Interviewer: An arginine sits midway along a strand of our target, a LAGLIDADG homing endonuclease from Bdelloidea, and a 63-residue minibinder lies against it.

The target sequence is: MVLKLSNGKSISSKNEILSISDGLSFGFCRTYCSRSVTITSKPNKLVALKEPNFPQDAYPPVKRIYHLSGKQWQELIKLIDAERFQSLDDRIGCPNCADGGAEWIEIKWRDRSKRVTFENGALIKGFEGLVVQLRNIRNKYTENL

The starting binder is: STMNLTVIDRGFSVRVVLPSDLSDDDAVAQAVELLKDEKTIEPDELAAILRESLRRVRAASGQ

Folding the sequences together gives this model.
């Protein structure tokens, strides 16, 4: 990443994505009700997590950590236009309605973050590829967690 | 094939998934790198924990 001070302006690294998270949770659940993945490039890894909605001694969080290649990271960040994602509503549709659960996608930059929560199984207009890809990754890495 | 190295810290279990054919030194180094942002354990102590976890995993698999 190259930063230039110019009499034209430097290209800032503040639009660099630091992490991408995707999760699924259910409100009417008493044990490991939430499962998610968090993906970074520094270092190149995926953290799979399951946890209860509230701290419970009988159900401590469980983490499994994998290497995820820089190529897989690049494939994900190509699906994320920062301005367009940040312009989404924080809540889309009716997540958790009728005990149906909620999915979320959270993207963190250096000095800001955006979390979008939406109906379990739904798509986000303009981000359908991102939603499907992250859902598949979460399912792969959390189904036997 | 893969192996799971387990670190238990204050009641939380974290598993690091690595290729099973790594040397001990490479496995520990890769696990430390993957865990450095997840734990506050000092790197030398973390490496020692990981070597013990690796020893147990390899003994259980007959390697």
């Amino acid at each position: 990443m190259v930063l230039k001070l110019s009499n034209g302006k430097s290209i800032s690294s503040k639009n660099e994505i630091l992490s991408i998270s995707d999760g699924l949770s259910f409100g009417f659940c008493r044990t490991y009700c939430s499962r998610s993945v968090t993906i970074t490039s520094k270092p190149n890894k995926l953290v799979a997590l399951k946890e209860p909605n509230f701290p419970q001694d009988a159900y401590p969080p469980v983490k499994r950590i994998y290497h995820l290649s820089g190529k897989q990271w690049q494939e994900l960040i190509k699906l994320i236009d920062a301005e367009r994602f940040q312009s989404l509503d924080d809540r889309i549709g009716c997540p958790n309605c009728a005990d149906g659960g909620a999915e979320w996608i959270e993207i963190k930059w250096r000095d800001r973050s955006k979390r979008v929560t939406f109906e379990n199984g739904a798509l986000i207009k303009g981000f359908e590829g991102l939603v499907v890809q992250l859902r598949n990754i979460r399912n792969k890495y959390t189904e036997n967690l | 094939s893969t192996m799971n190295l387990t670190v238990i810290d204050r009641g939380f279990s974290v598993r690091v998934v690595l290729p099973s054919d790594l040397s001990d030194d490479d496995a520990v180094a890769q696990a430390v790198e993957l865990l450095k942002d997840e734990k506050t354990i000092e790197p030398d102590e973390l490496a020692a924990i990981l070597r013990e976890s690796l020893r147990r995993v390899r003994a259980a698999s007959g390697q």

How do they meet?

Designer: That arginine is R64. The binder's second strand forms backbone hydrogen bonds with its neighbours, target K63 and I65, while the first helix and following loop reach target K45. These structures and binding effects are model predictions, so experiments might show something different.

Interviewer: What do S13W and V16Y do in the binder's second strand?

Designer: The mutant is predicted to bind more weakly. Binder S13 had bonded to the backbone of target K63, and V16 had grazed target I65. The mutant cannot be placed reliably, so crowding by the aromatic rings is only a guess. Neither mutation is kept.

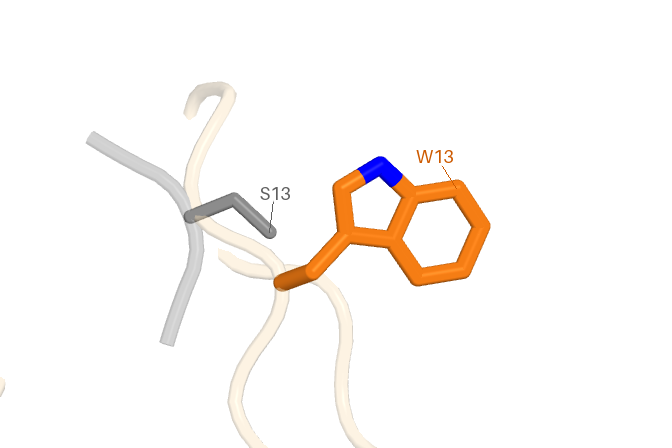
Close-up of S13W, with the old side chain gray and the new one orange; target residues, blue elsewhere, are too distant to appear. These views use one predicted model apiece and draw its polar contacts as dashes; the text follows the consensus of the predictions, so the two can differ.

Interviewer: And L34P, in the first helix?

Designer: Predicted affinity decreases, so the parent stays. L34 rested against target K45 and I65, its backbone hydrogen-bonding to K45. No dependable arrangement emerges with proline, which lacks an amide hydrogen and may distort the helix.

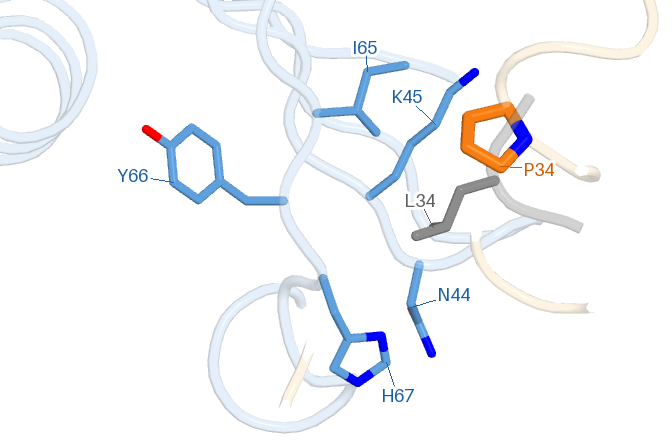
L34P beside target N44, K45, I65, Y66 and H67.

Interviewer: What about F12T with R15E, in the second strand?

Designer: This mutant is predicted to bind far more tightly and becomes the parent. R15 held a positive charge near target R64; glutamate forms a salt bridge there and preserves the backbone pairing. T12 only brushes target P61, where phenylalanine had packed. Relief of repulsion is a plausible cause, though the mutations come together.

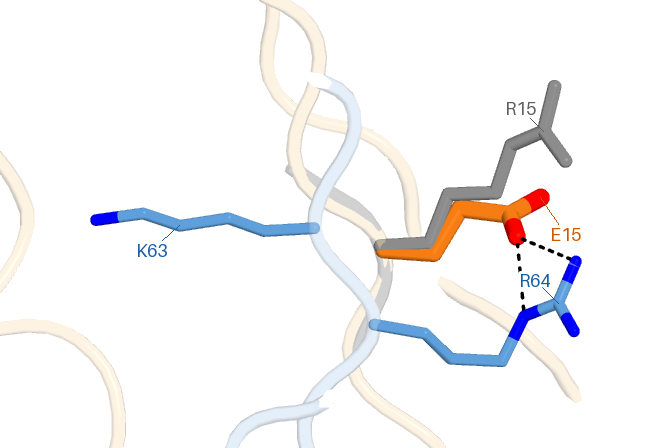
R15E with target K63 and R64.

Interviewer: How does S13I fare?

Designer: Predicted affinity increases greatly, and the mutation is carried forward. Serine offered only backbone pairing with target K63. Isoleucine retains that, adds backbone bonding to target P61, and nestles against P60 and V62. Its branched, nonpolar side chain favors strands and probably suits this hydrophobic patch.

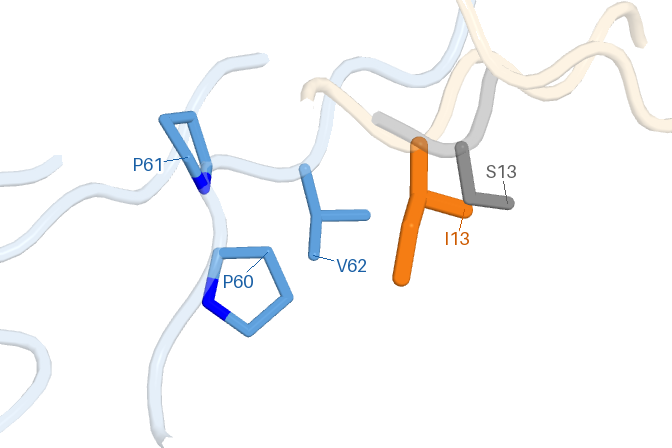
S13I with target P60, P61 and V62.

Interviewer: What happens with L35A in the first helix?

Designer: Predicted binding is essentially unchanged, and the parent keeps leucine. Either side chain only skims target I65, so there seems little contact to lose in this parent.

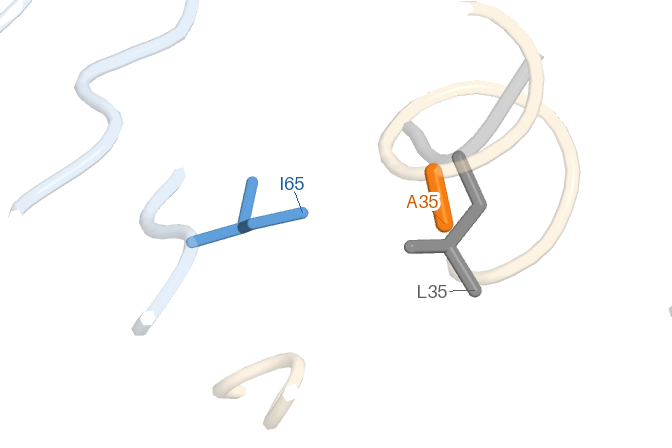
L35A near target I65.

Interviewer: And T12S, in the second strand?

Designer: That gives a poorer predicted binder, so threonine stays. In the current parent, T12 lies against target P61 and K63. Serine holds only P61, while binder V14 picks up K63. Threonine's extra methyl group may help both packing and strand shape.

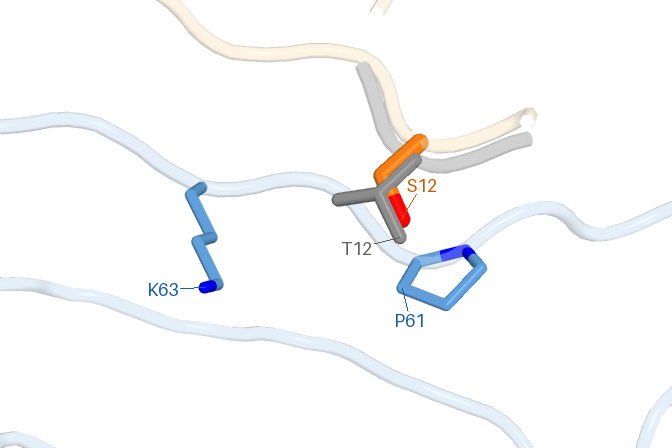
T12S with target P61 and K63.

Interviewer: How about N4Q in the first strand, with V17L in the second?

Designer: The pair is inferior by the score and is dropped. Position 4 remains at the fringe of target R64. Leucine, like valine, contacts target R64 and Y66 and pairs with the I65 backbone. The contacts don't explain the decline.

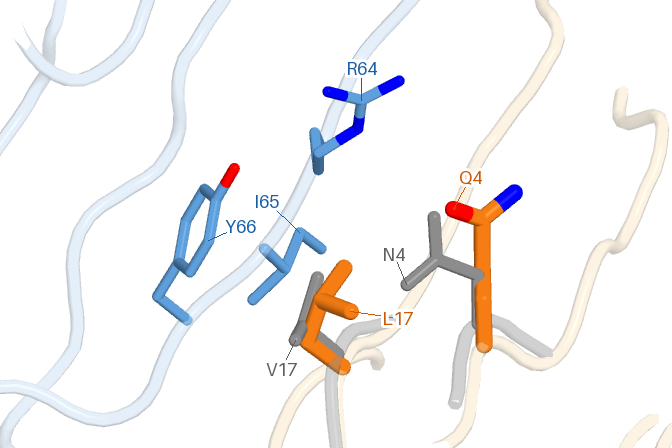
V17L and N4Q with target R64, I65 and Y66.

Interviewer: What does E38D do in the loop?

Designer: Predicted affinity holds about level, and E38 stays. Glutamate forms salt bridges with target K45 and K63 and leans on I65, whereas the shorter aspartate scarcely reaches K63. Those contacts apparently add little net benefit here, perhaps because water competes for the charges.

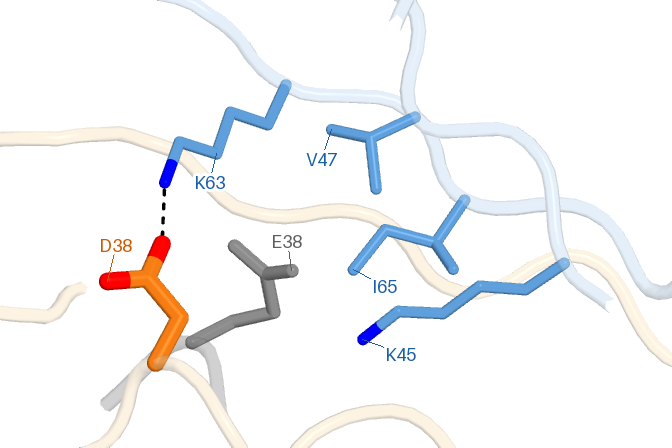
E38D among target K45, V47, K63 and I65.

Interviewer: And I13T with V14Q, along the second strand?

Designer: Together they are predicted to destabilize the complex severely, and are left behind. Threonine preserves the backbone bonds but loses isoleucine's packing against target P60 and V62. Q14 meets target K63 more fully than valine did, while binder E38 loses target I65. Given S13I, the lost hydrophobic contact is a likely contributor, though V14Q may share the blame.

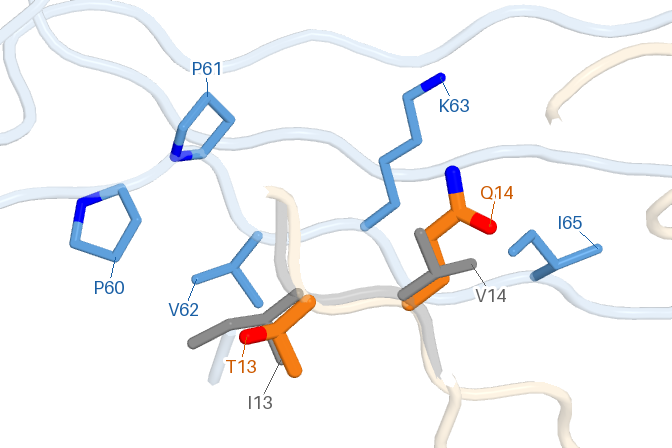
I13T and V14Q with target P60, P61, V62, K63 and I65.

Interviewer: What comes of K39V, in the loop?

Designer: It is predicted to stabilize the complex, making this the new parent. Neither residue has a lasting contact with the target, but nearby binder residues gain some: L35 settles against target I65, D37 forms a salt bridge with target K45, and E38 packs against that lysine. Valine may reshape the loop, or removing a positive charge may help near this basic surface.

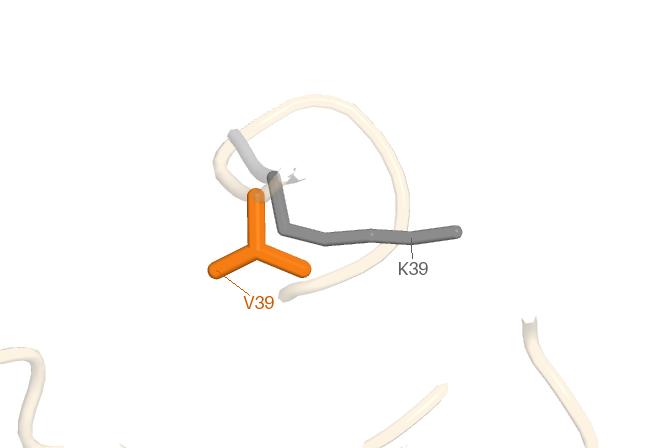
K39V, with no target residue near enough to draw.

Interviewer: What about N4I and L18V, in the first and second strands?

Designer: The mutant is comparable by the score, so the parent stands. Position 4 still just grazes target R64, and position 18 makes no sustained contact either way.

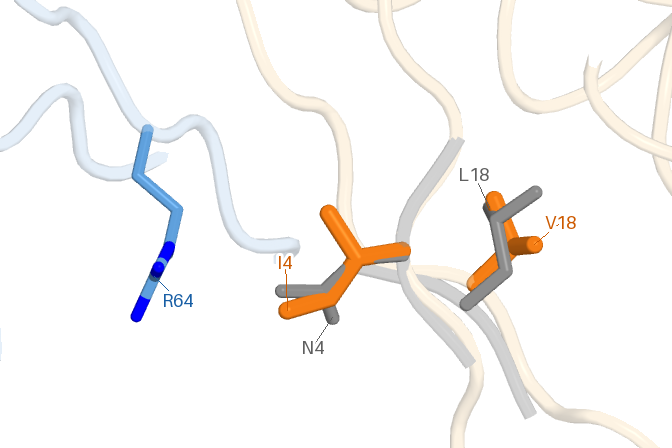
N4I and L18V with target R64.

Interviewer: How do E15K and V16S fare in the second strand?

Designer: Predicted affinity decreases, and neither is kept. The backbone pairing survives, but lysine replaces the salt bridge to target R64 with a like charge, recalling the starting arginine. Position 16 remains marginal to target I65. Repulsion seems likely, although serine could also weaken the strand.

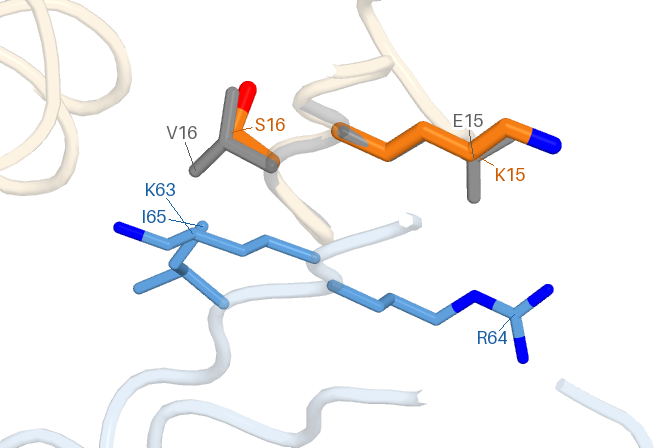
E15K and V16S with target K63, R64 and I65.

Interviewer: And E15Q alone?

Designer: It is predicted to bind about as tightly as the parent, which keeps glutamate. Glutamine maintains the pairing and packing, and hydrogen-bonds to target R64 in place of the salt bridge. Binder E38 also gains a hydrogen bond with target K63 involving the backbone. This suggests that a neutral polar partner serves R64 about as well as a negative one.

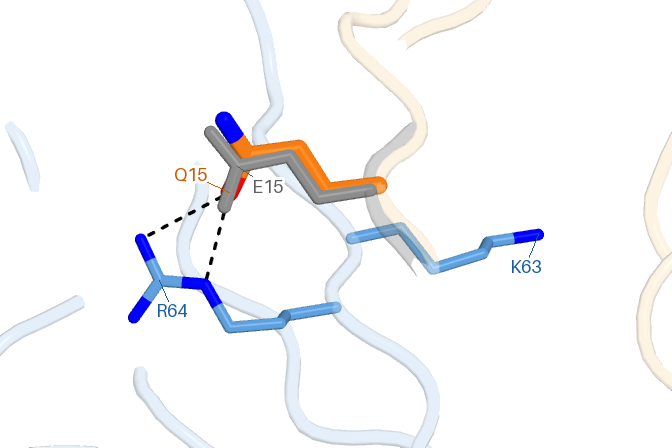
E15Q with target K63 and R64.

Interviewer: What do I13W and V16I do on that strand?

Designer: They make a far poorer predicted binder and are discarded. I13 had fitted against target P60 and V62, with V16 glancing off I65, but the mutant has no trustworthy placement. Tryptophan may be too bulky, which would fit the S13W mutant, though both also alter position 16.

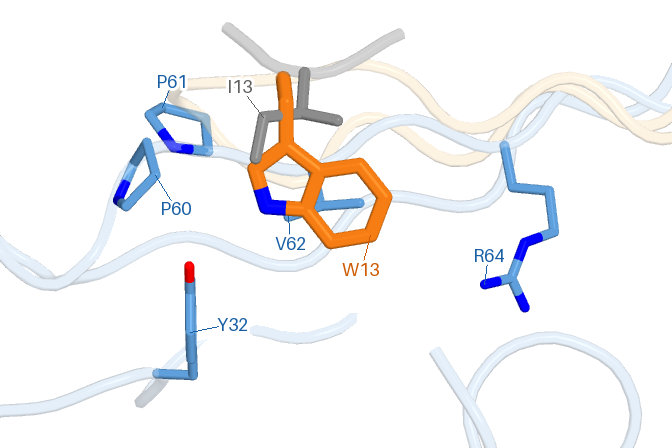
I13W laid onto the parent's pose, with target Y32, P60, P61, V62 and R64.

Interviewer: What about E15P?

Designer: Predicted affinity decreases sharply, so E15 stays. Proline still touches target R64 and bonds to I65, but loses the salt bridge and the backbone bond to K63. Binder T12 and I13 also lose their hold on target P60 and P61. New packing by binder V14, V16 and L34, on target K63, I65 and H67 respectively, does not compensate. Since glutamine manages without the salt bridge, proline's missing amide hydrogen is the likelier cause.

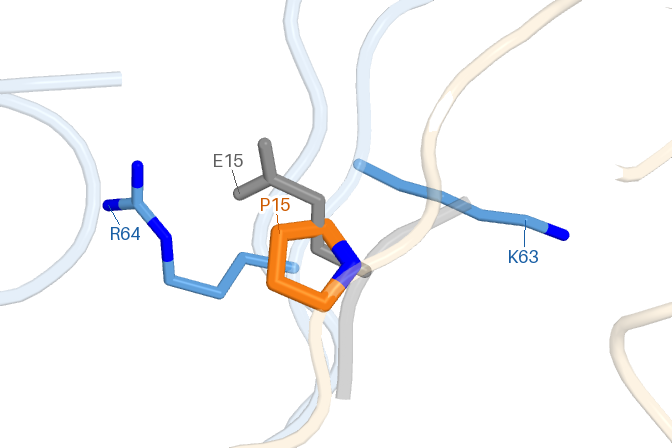
E15P with target K63 and R64.

Interviewer: And E15W with V16K?

Designer: That mutant is far inferior by the score, and the parent remains. Tryptophan removes the acidic partner of target R64, and lysine brings positive charge to a position that skimmed target I65. Bulk or repulsion could be responsible, but the modelled placement is too uncertain to tell.

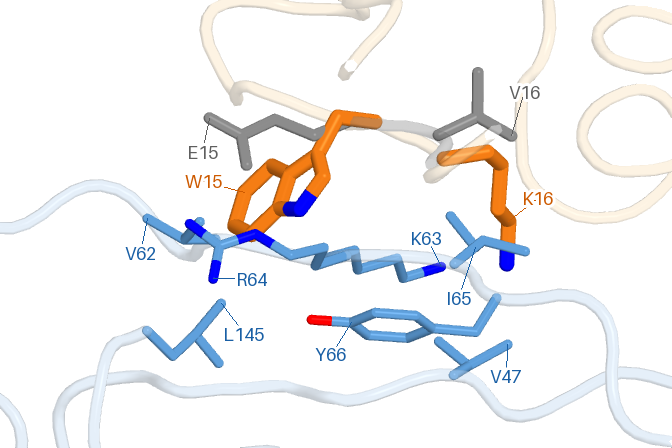
E15W and V16K laid onto the parent's pose, with target residues including K63, R64, I65 and Y66.

Interviewer: Which design ranks highest overall?

Designer: The one carrying F12T, S13I, R15E and K39V. It is predicted to bind far more tightly than the start, with a confidently modelled interface.

Its sequence is: STMNLTVIDRGTIVEVVLPSDLSDDDAVAQAVELLKDEVTIEPDELAAILRESLRRVRAASGQ

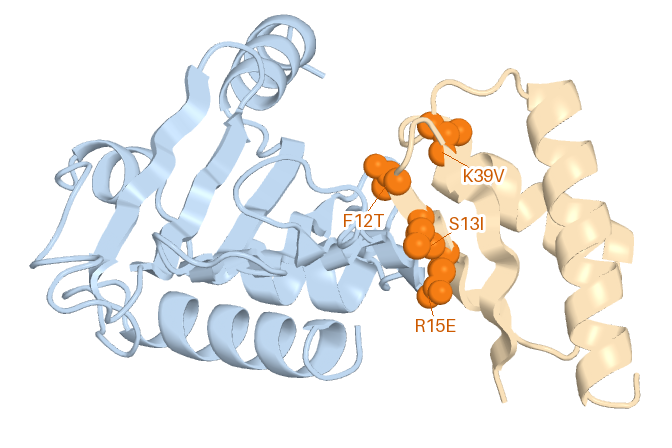
The final complex, with the target pale blue, the binder pale orange and side chains that differ from the start as orange spheres.

Interviewer: So what does this target want from a binder?

Designer: The predictions favor a strand whose positions 13, 15 and 17 pair with the backbone of target P61, K63 and I65. They favor isoleucine at 13 to cover target P60 and V62, glutamate or glutamine at 15 facing R64, and threonine over serine at 12. Binder V17 supplies nonpolar contact with target R64 and Y66.

Beside the strand, binder L34 and L35 cover target I65, and acidic D37 and E38 meet target K45, although shortening 35 or 38 makes little difference in an earlier parent. Valine is preferred to lysine at 39, apparently indirectly.

The predictions argue against proline at 15 or 34. Less certainly, because the evidence comes from paired mutations, they also disfavor tryptophan or threonine at 13, and tryptophan or a positive charge at 15.